Nanobody substitutions against a nuclear transport factor 2 family protein

The target is a nuclear transport factor 2 family protein from Sphingomonadales.

Target sequence: MRSPDEEAALAVVDRMKEGWQKLDGDLILSLFHDDAVMQSMMKEPYRGKAEIKAMLDGFFAIATAVRMEVLNRRVEGNVVTLERRDHFTARGKSGILPAVGIFEVEDGLIRTWREYYDWGMYERQIAD

Starting nanobody, numbered sequentially along the chain: QVQLQESGGGLVQAGGSLRLSCAASGRTDGIVIMGWYRQAPGKERELVATIDSDGITDYADSVRGRFTIARDNAKNTVYLQMNSLNPEDTAVYYCNAFKWDPDILDFVRYWGQGTQVTVSS

Co-folded model of the target and the binder:
């Protein structure tokens, strides 16, 4: 049995997935708190909407397709875990990136998002 | 790759003003956000103010209305006008640049060495 807060957290993450698959940076950005932190765990975090927007603008400048193949979707309290394989086309190259995301949702918006994946795997797939 | 040079720090009486400058040099193409952070003794470094390439600014609540960030994109320089200073503003102030790095296909941060601001009561 899921609580109303757990249902809301899942809904926010489902909207996040939709935004990425539509390459819709405005939708994605709207799902964050003003002081949200997003971090790929091998890198420094993006703090606040301005930095997150810069990251989205940078990625969507080179990406033309994203499909998130969800393997596991878990919720407990306000925390969602999303294990997936992301199918992407970036810099004209198609690839697949396994990843796990941990989302902490407050008041229907993402407060923190931590991403665990192999950055080198992504980088090699889009290298010239 | 990017060098940040702060200036303008110093000692000032409470209620006074200072203006900090930070000039970016080197490979400055791709800098999208510049800003100021500060660190008081025994405390974590905290955000003070940022300005992006579109001129959109953001401020910490503790400085909103007293501090103003501005930029000169032609010189890759940001300024922090600090008014109505109080002793709690005493800290080392660090310039920060948030830059796209095409070699790693990601954003990186560059930091200046810091400039001391001391506000006496």
């Amino acid at each position: 049995m899921r609580s109303p807060d757990e249902e809301a957290a899942l809904a926010v993450v489902d909207r996040m997935k939709e935004g990425w698959q539509k390459l819709d940076g405005d939708l994605i950005l709207s799902l964050f708190h003003d002081d949200a932190v997003m971090q790929s765990m091998m890198k420094e975090p993006y703090r606040g909407k301005a930095e997150i927007k810069a990251m989205l603008d940078g990625f969507f400048a080179i990406a033309t397709a994203v499909r998130m193949e969800v393997l596991n979707r878990r919720v407990e309290g306000n925390v969602v875990t999303l294990e997936r394989r992301d199918h992407f086309t970036a810099r004209g190259k198609s690839g697949i990136l396994p990843a796990v995301g941990i989302f902490e949702v407050e008041d229907g918006l993402i407060r923190t998002w931590r991403e665990y994946y192999d950055w080198g795997m992504y980088e090699r797939q889009i290298a010239d | 790759q990017v060098q940040l040079q702060e200036s303008g720090g110093g000692l000032v009486q409470a209620g006074g003003s200072l203006r900090l400058s930070c000039a970016a040099s080197g490979r400055t193409d791709g800098i999208v956000i510049m800003g100021w952070y500060r660190q008081a003794p025994g405390k974590e470094r905290e955000l003070v103010a940022t300005i992006d390439s579109d001129g959109i600014t953001d401020y910490a609540d503790s400085v909103r209305g007293r501090f103003t960030i501005a930029r000169d994109n032609a010189k890759n320089t940001v300024y922090l006008q600090m008014n109505s200073l109080n002793p709690e503003d005493t800290a080392v102030y660090y310039c920060n640049a948030f830059k796209w790095d095409p070699d790693i296909l990601d954003f990186v941060r560059y930091w200046g060495q810091g400039t001391q601001v001391t506000v006496s009561s």

All structures and binding outcomes here are computed predictions, with no measurements behind them.

The first candidate carries R109Y in the nanobody's CDR3 and is predicted to bind far worse than the starting design. R109 forms salt bridges with the target's E44 and E51 and a hydrogen bond to the backbone of P45, whereas the tyrosine variant cannot be placed reliably. Losing a positive charge between acidic side chains is the likely cause. The starting design remains the running best.

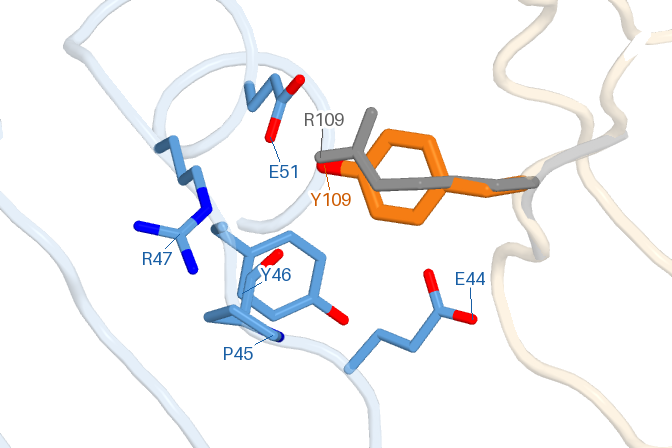
R109Y, laid onto the earlier design's pose, near target E44, P45 and E51, with the old side chain gray, the new one orange and target residues blue. Here and below, any dashes link polar atoms that lie close in one sampled model; the description keeps to bonds found in a majority of the models.

The next candidate combines F98Y, L105P and D106Y, all in CDR3, and is far less likely to bind, by the model. Beforehand, F98 rests against the target's Y46 and E51, L105 grazes R91, W119 and I126, and D106 makes a salt bridge with K43 and a hydrogen bond to Y46. Afterward, no dependable binding arrangement emerges. The set is dropped, with no way to assign the damage to one substitution.

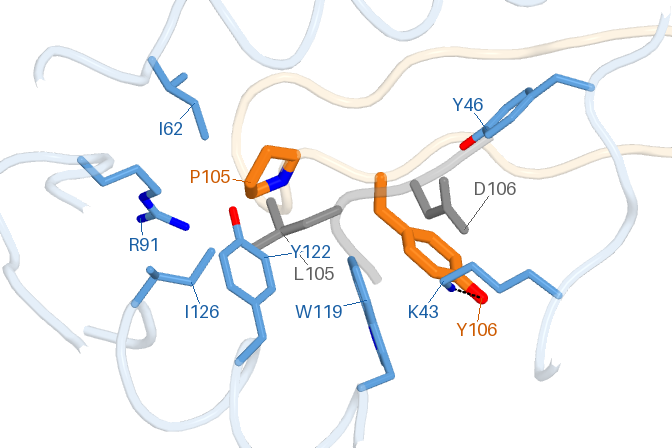
D106Y and L105P, with target K43, Y46, R91, W119 and I126.

D106Q alone also underperforms badly in silico, leaving the nanobody's position uncertain. Glutamine can still form hydrogen bonds, but it is longer than aspartate and has no charge to pair with the target's K43. Polarity alone appears insufficient here, and D106 stays.

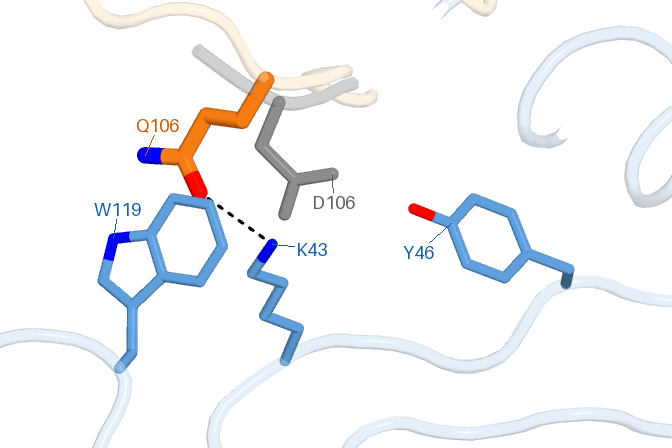
D106Q, with target K43, Y46 and W119.

V32T in CDR1, together with L105F and D106I, is expected to give a much weaker binder. The original V32 only brushes the target's A54, and the new contacts cannot be read because the modelled complex is unreliable. Removing the charge at nanobody position 106 could be enough to explain this, so little is learned about the other substitutions. None is kept.

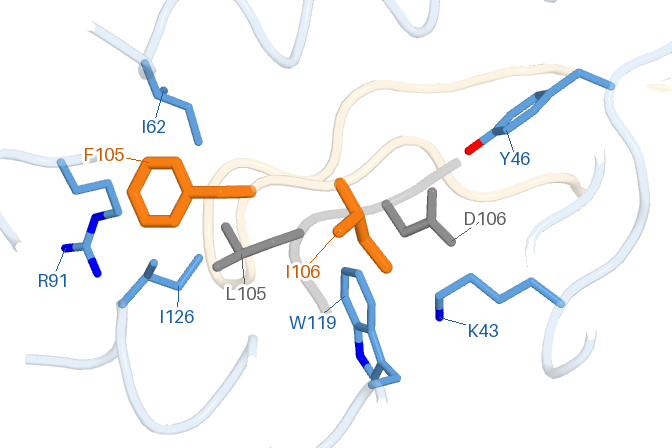
D106I and L105F, with target K43, Y46, R91, W119 and I126.

A candidate with D58E in CDR2 and F98L and I104V in CDR3 is predicted to bind better. The nanobody's E58 reaches the target's A50, where aspartate had no lasting contact. L98 lies against the target's Y46 and E51 as phenylalanine did, and V104, like isoleucine, only skims W119 and E123.

Elsewhere, the nanobody's Y37, W100 and L105 settle against the target's R47, G58 and R91, respectively. This suggests a closer overall fit, though no single substitution can take the credit. All three carry forward into the new running best.

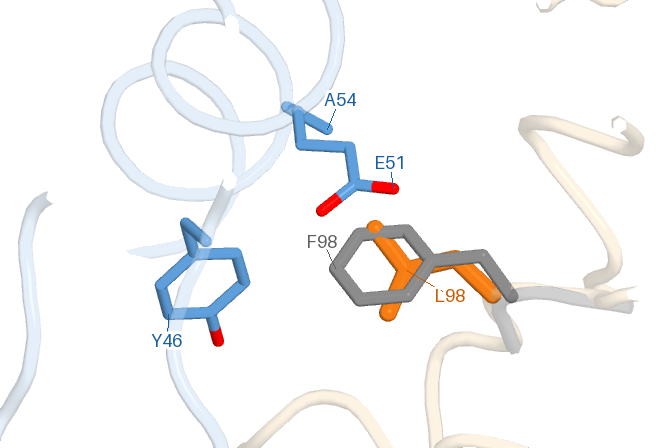
F98L, with target Y46, E51 and A54.

On this background, D106S is predicted to be severely damaging. The aspartate pairs with the target's K43 and leans against W119, while the serine variant has no trustworthy placement. A small polar residue fails as the longer glutamine did, which points to the negative charge as the important feature. Aspartate is retained.

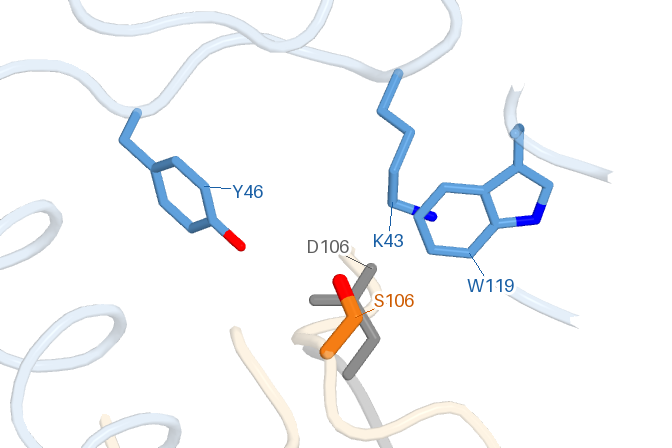
D106S, with target K43, Y46 and W119.

With W100T in CDR3, the nanobody is expected to be a weaker binder. Tryptophan covers the target's G58, where the absence of a side chain lets a broad ring approach the helix. Threonine is probably too short for this and holds no steady contact. Although the nanobody's I33 gains contact with the target's A54, the substitution is rejected.

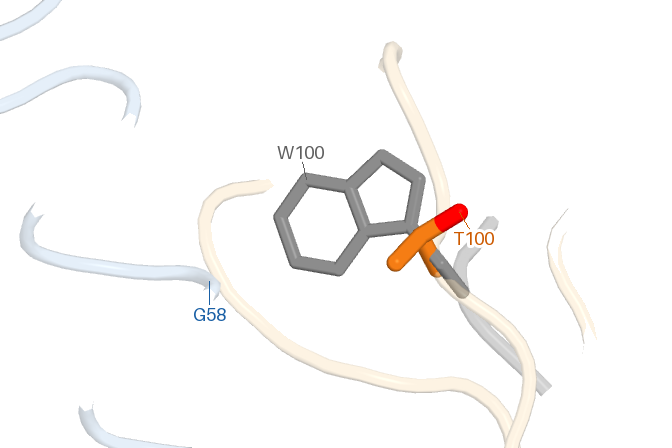
W100T, with target G58.

I33V in CDR1 is predicted to be tolerated, performing about the same as the running best. Both side chains sit against the target's A50 and E51, so the extra carbon of isoleucine seems to add little. With no clear gain, I33 stays.

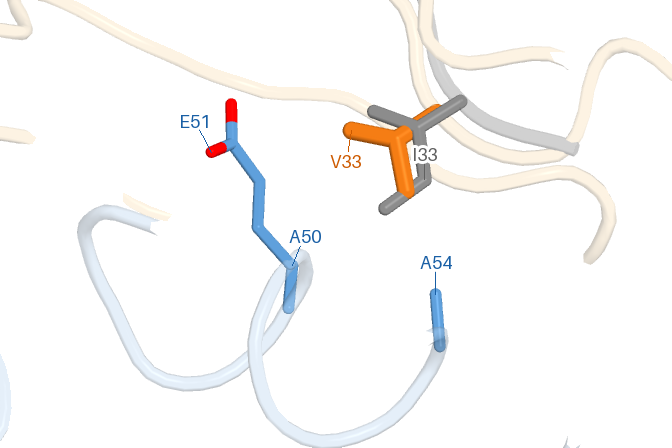
I33V, with target A50, E51 and A54.

The candidate with F107L in CDR3 outperforms the running best in silico. Leucine keeps phenylalanine's contacts with the target's A54 and M55, adds contact with Y46, and forms a hydrogen bond to K43 through its own backbone. The neighboring D106 loses contact with the target's W119. A smaller hydrophobic side chain may let the loop seat more comfortably, and this candidate becomes the running best.

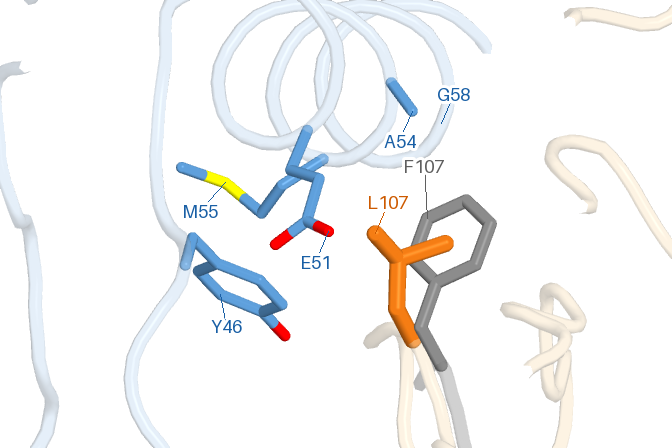
F107L, with target Y46, A54 and M55.

V104I, which restores the original residue, is predicted to be advantageous. Either side chain lies against the target's W119 while the backbone hydrogen bonds to Y122, so the contacts do not explain the gain. Isoleucine may simply fill the space beside the ring more fully. It joins the running best.

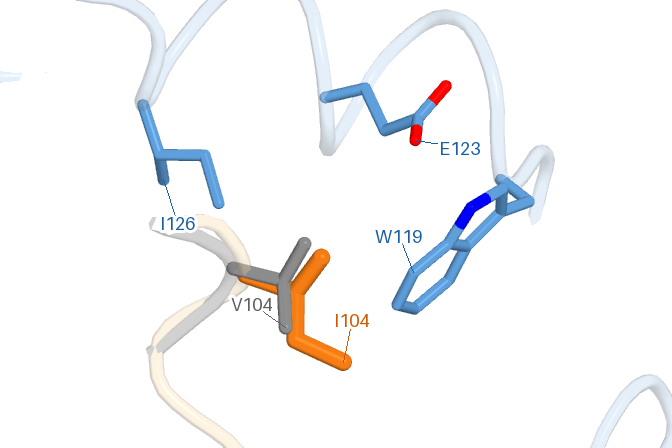
V104I, with target W119, E123 and I126.

P102E in CDR3 leaves predicted binding essentially unchanged. This position hydrogen bonds to the target's R91 through its backbone, which glutamate does just as proline does. The added charge finds no salt bridge, and the running best keeps P102.

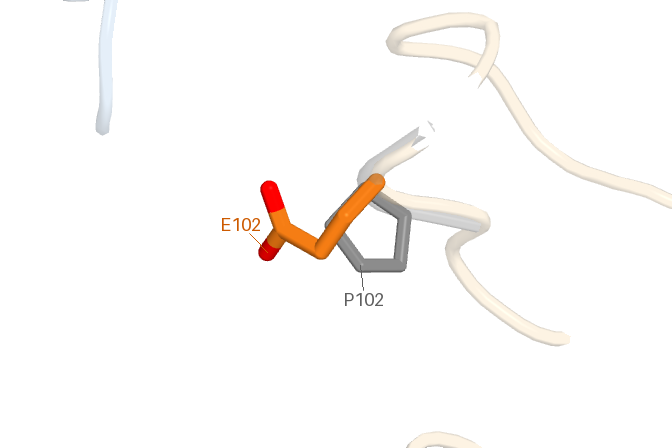
P102E, with no target residue close enough to be drawn.

Combining N96H, I104M and L105K in CDR3 makes the nanobody much less likely to bind, by the model. Position 96 stays at the fringe of the target's E51. M104 only grazes W119 and loses the backbone hydrogen bond to Y122. K105 still meets the target's R91 and I126 but gives up leucine's contact with I62.

The nanobody's I33 also leaves the target's A54, and its Y37 loses both R47 and E51. Placing lysine beside an arginine and a hydrophobic surface is plausibly unfavorable, but the substitutions are not separated here. All are discarded.

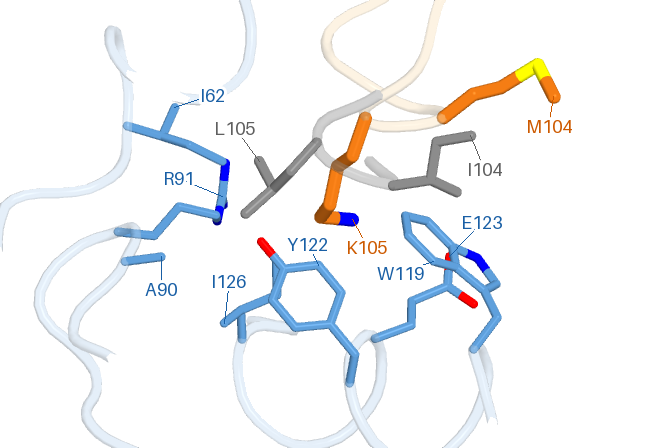
L105K and I104M, with target I62, R91, W119, Y122 and I126.

L105V by itself is predicted to bind worse. Valine touches the same target residues as leucine, I62, R91 and I126, but the surroundings change. The nanobody's L98, W100 and I104 lose contact with the target's Y46, F59 and W119, respectively, while D106 gains contact with W119. The loop may shift to bring the shorter side chain within reach, at its neighbors' expense. L105 stays.

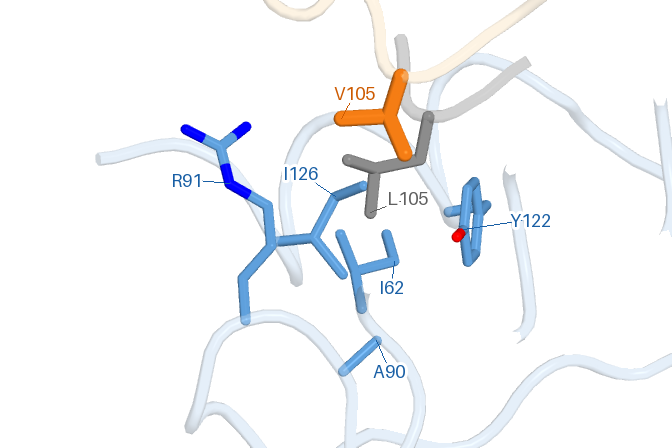
L105V, with target I62, R91 and I126.

Returning to phenylalanine with L98F is expected to yield a far weaker binder. The ring still meets the target's Y46 and E51, but the backbone of the nanobody's L107 loses its hydrogen bonds to K43 and Y46, and framework residue L47 parts from the target's R47. The bulkier side chain probably keeps the surfaces from closing. This isolates a benefit of L98 in the present background, and it is kept.

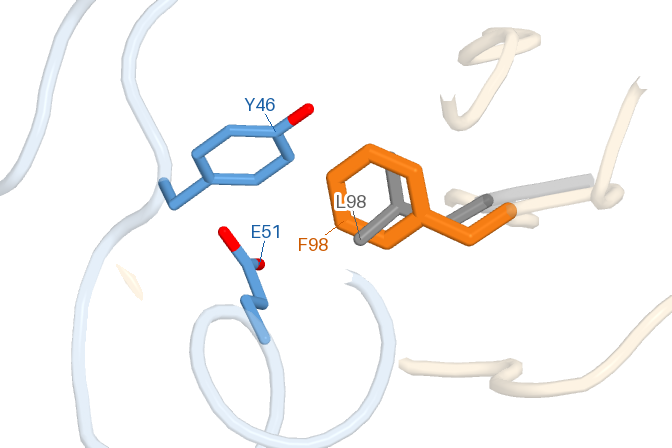
L98F, with target Y46 and E51.

L98H also underperforms in silico. Histidine keeps contact with the target's E51 and adds a hydrogen bond to it, but no longer lies against Y46. The nanobody's D54, W100 and L105 gain interactions with the target's K53, M55 and K43, respectively, while its I33 loses A54 and its Y37 loses R47 and E51. New polar contacts apparently do not repay the fit that leucine provides, so L98 remains.

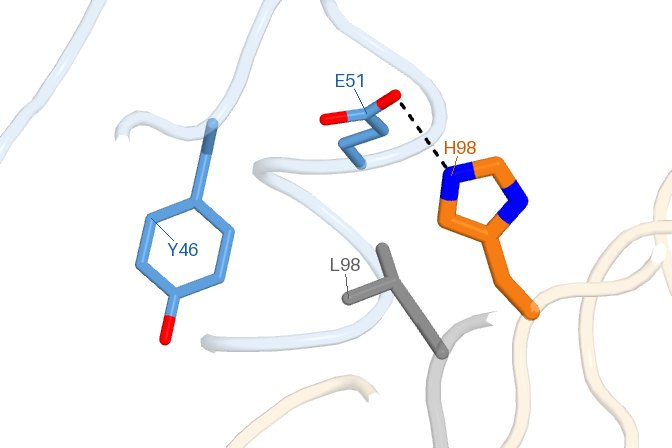
L98H, with target Y46 and E51.

L107D is predicted to be damaging. Aspartate touches and hydrogen bonds to the target's Y46, but loses leucine's contacts with A54 and M55 and the backbone bond to K43. The nanobody's W100 leaves the target's F59, and its I104 leaves W119 and Y122, although D106 gains W119. A charged group seems poorly suited to this largely hydrophobic spot, and the candidate is set aside.

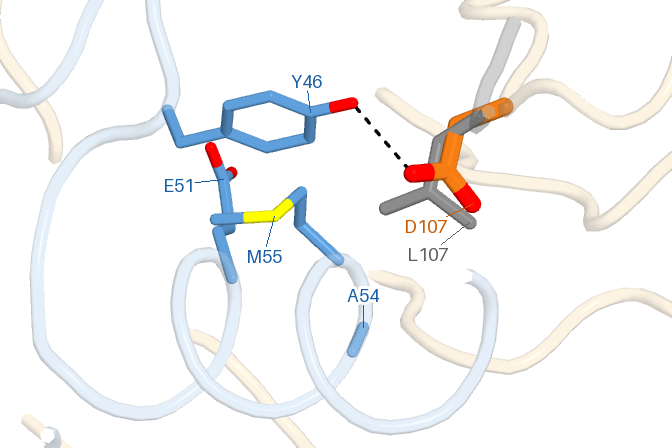
L107D, with target Y46, A54 and M55.

The I104Y candidate is predicted to bind much worse. Tyrosine still rests against the target's W119, but the backbone hydrogen bond to Y122 disappears. The nanobody's L98 also loses the target's Y46, and L107 loses its backbone bonds to K43 and Y46. If valine slightly underfills this site, tyrosine seems to overfill it and displace the loop. I104 is retained.

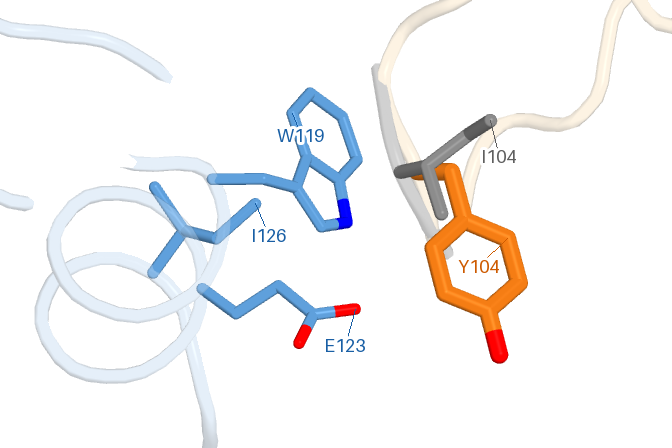
I104Y, with target W119, E123 and I126.

L107Y makes binding less likely, by the model. Tyrosine contacts the target's Y46 and A54 and hydrogen bonds to the backbone of A54, but M55 and leucine's backbone bonds to K43 and Y46 are lost. The nanobody's E58 gains interactions with the target's K49 and A50, while its I33, L98 and W100 lose A54, E51 and F59, respectively. As with phenylalanine, an aromatic ring appears to fit less well than leucine, which stays.

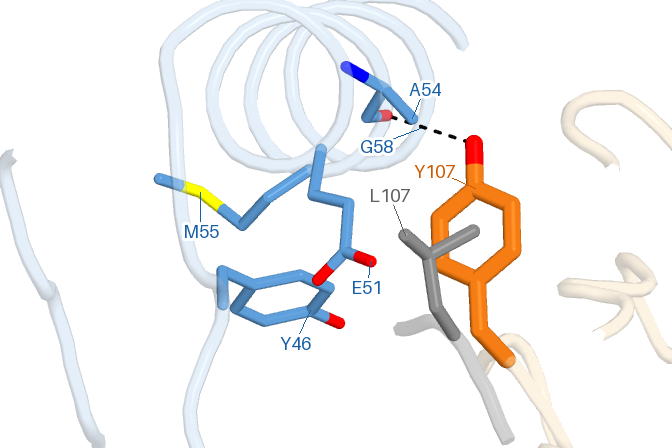
L107Y, with target Y46, A54 and M55.

The best design overall carries D58E, F98L and F107L. It is predicted to bind far better than the starting nanobody, and its interface is modelled with confidence.

Final sequence: QVQLQESGGGLVQAGGSLRLSCAASGRTDGIVIMGWYRQAPGKERELVATIDSDGITEYADSVRGRFTIARDNAKNTVYLQMNSLNPEDTAVYYCNALKWDPDILDLVRYWGQGTQVTVSS

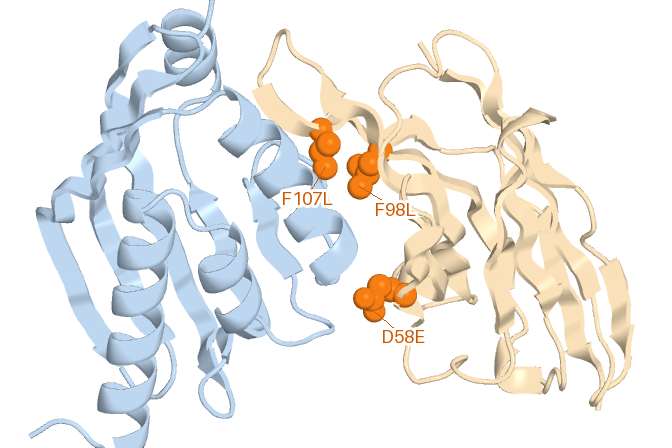
The whole final complex, with the target pale blue, the nanobody pale orange and side chains that differ from the start as orange spheres.

Against this target, the predictions favor a CDR3 anchored by charge: aspartate at nanobody position 106 for the target's K43 and Y46, and arginine at 109 for E44 and E51. Around these they favor aliphatic side chains of the right size, with leucine at 98 against the target's Y46 and E51, isoleucine at 104 against W119, leucine at 105 against I62, R91 and I126, and leucine at 107 against Y46, A54 and M55. Tryptophan at 100 suits the target's G58 and F59.

The nanobody's framework contributes in the model too, with Y37 and L47 meeting the target's R47, Y37 hydrogen bonding to E51, and W111 to E44. Nanobody positions 33 and 102 tolerate the alternatives tried, and the separate value of its E58 is unresolved. The predictions argue against removing either anchoring charge, placing aromatic rings at 98, 104 or 107, shortening the side chains at 100, 104 or 105, or trading the hydrophobic fit at 98 or 107 for a side-chain hydrogen bond.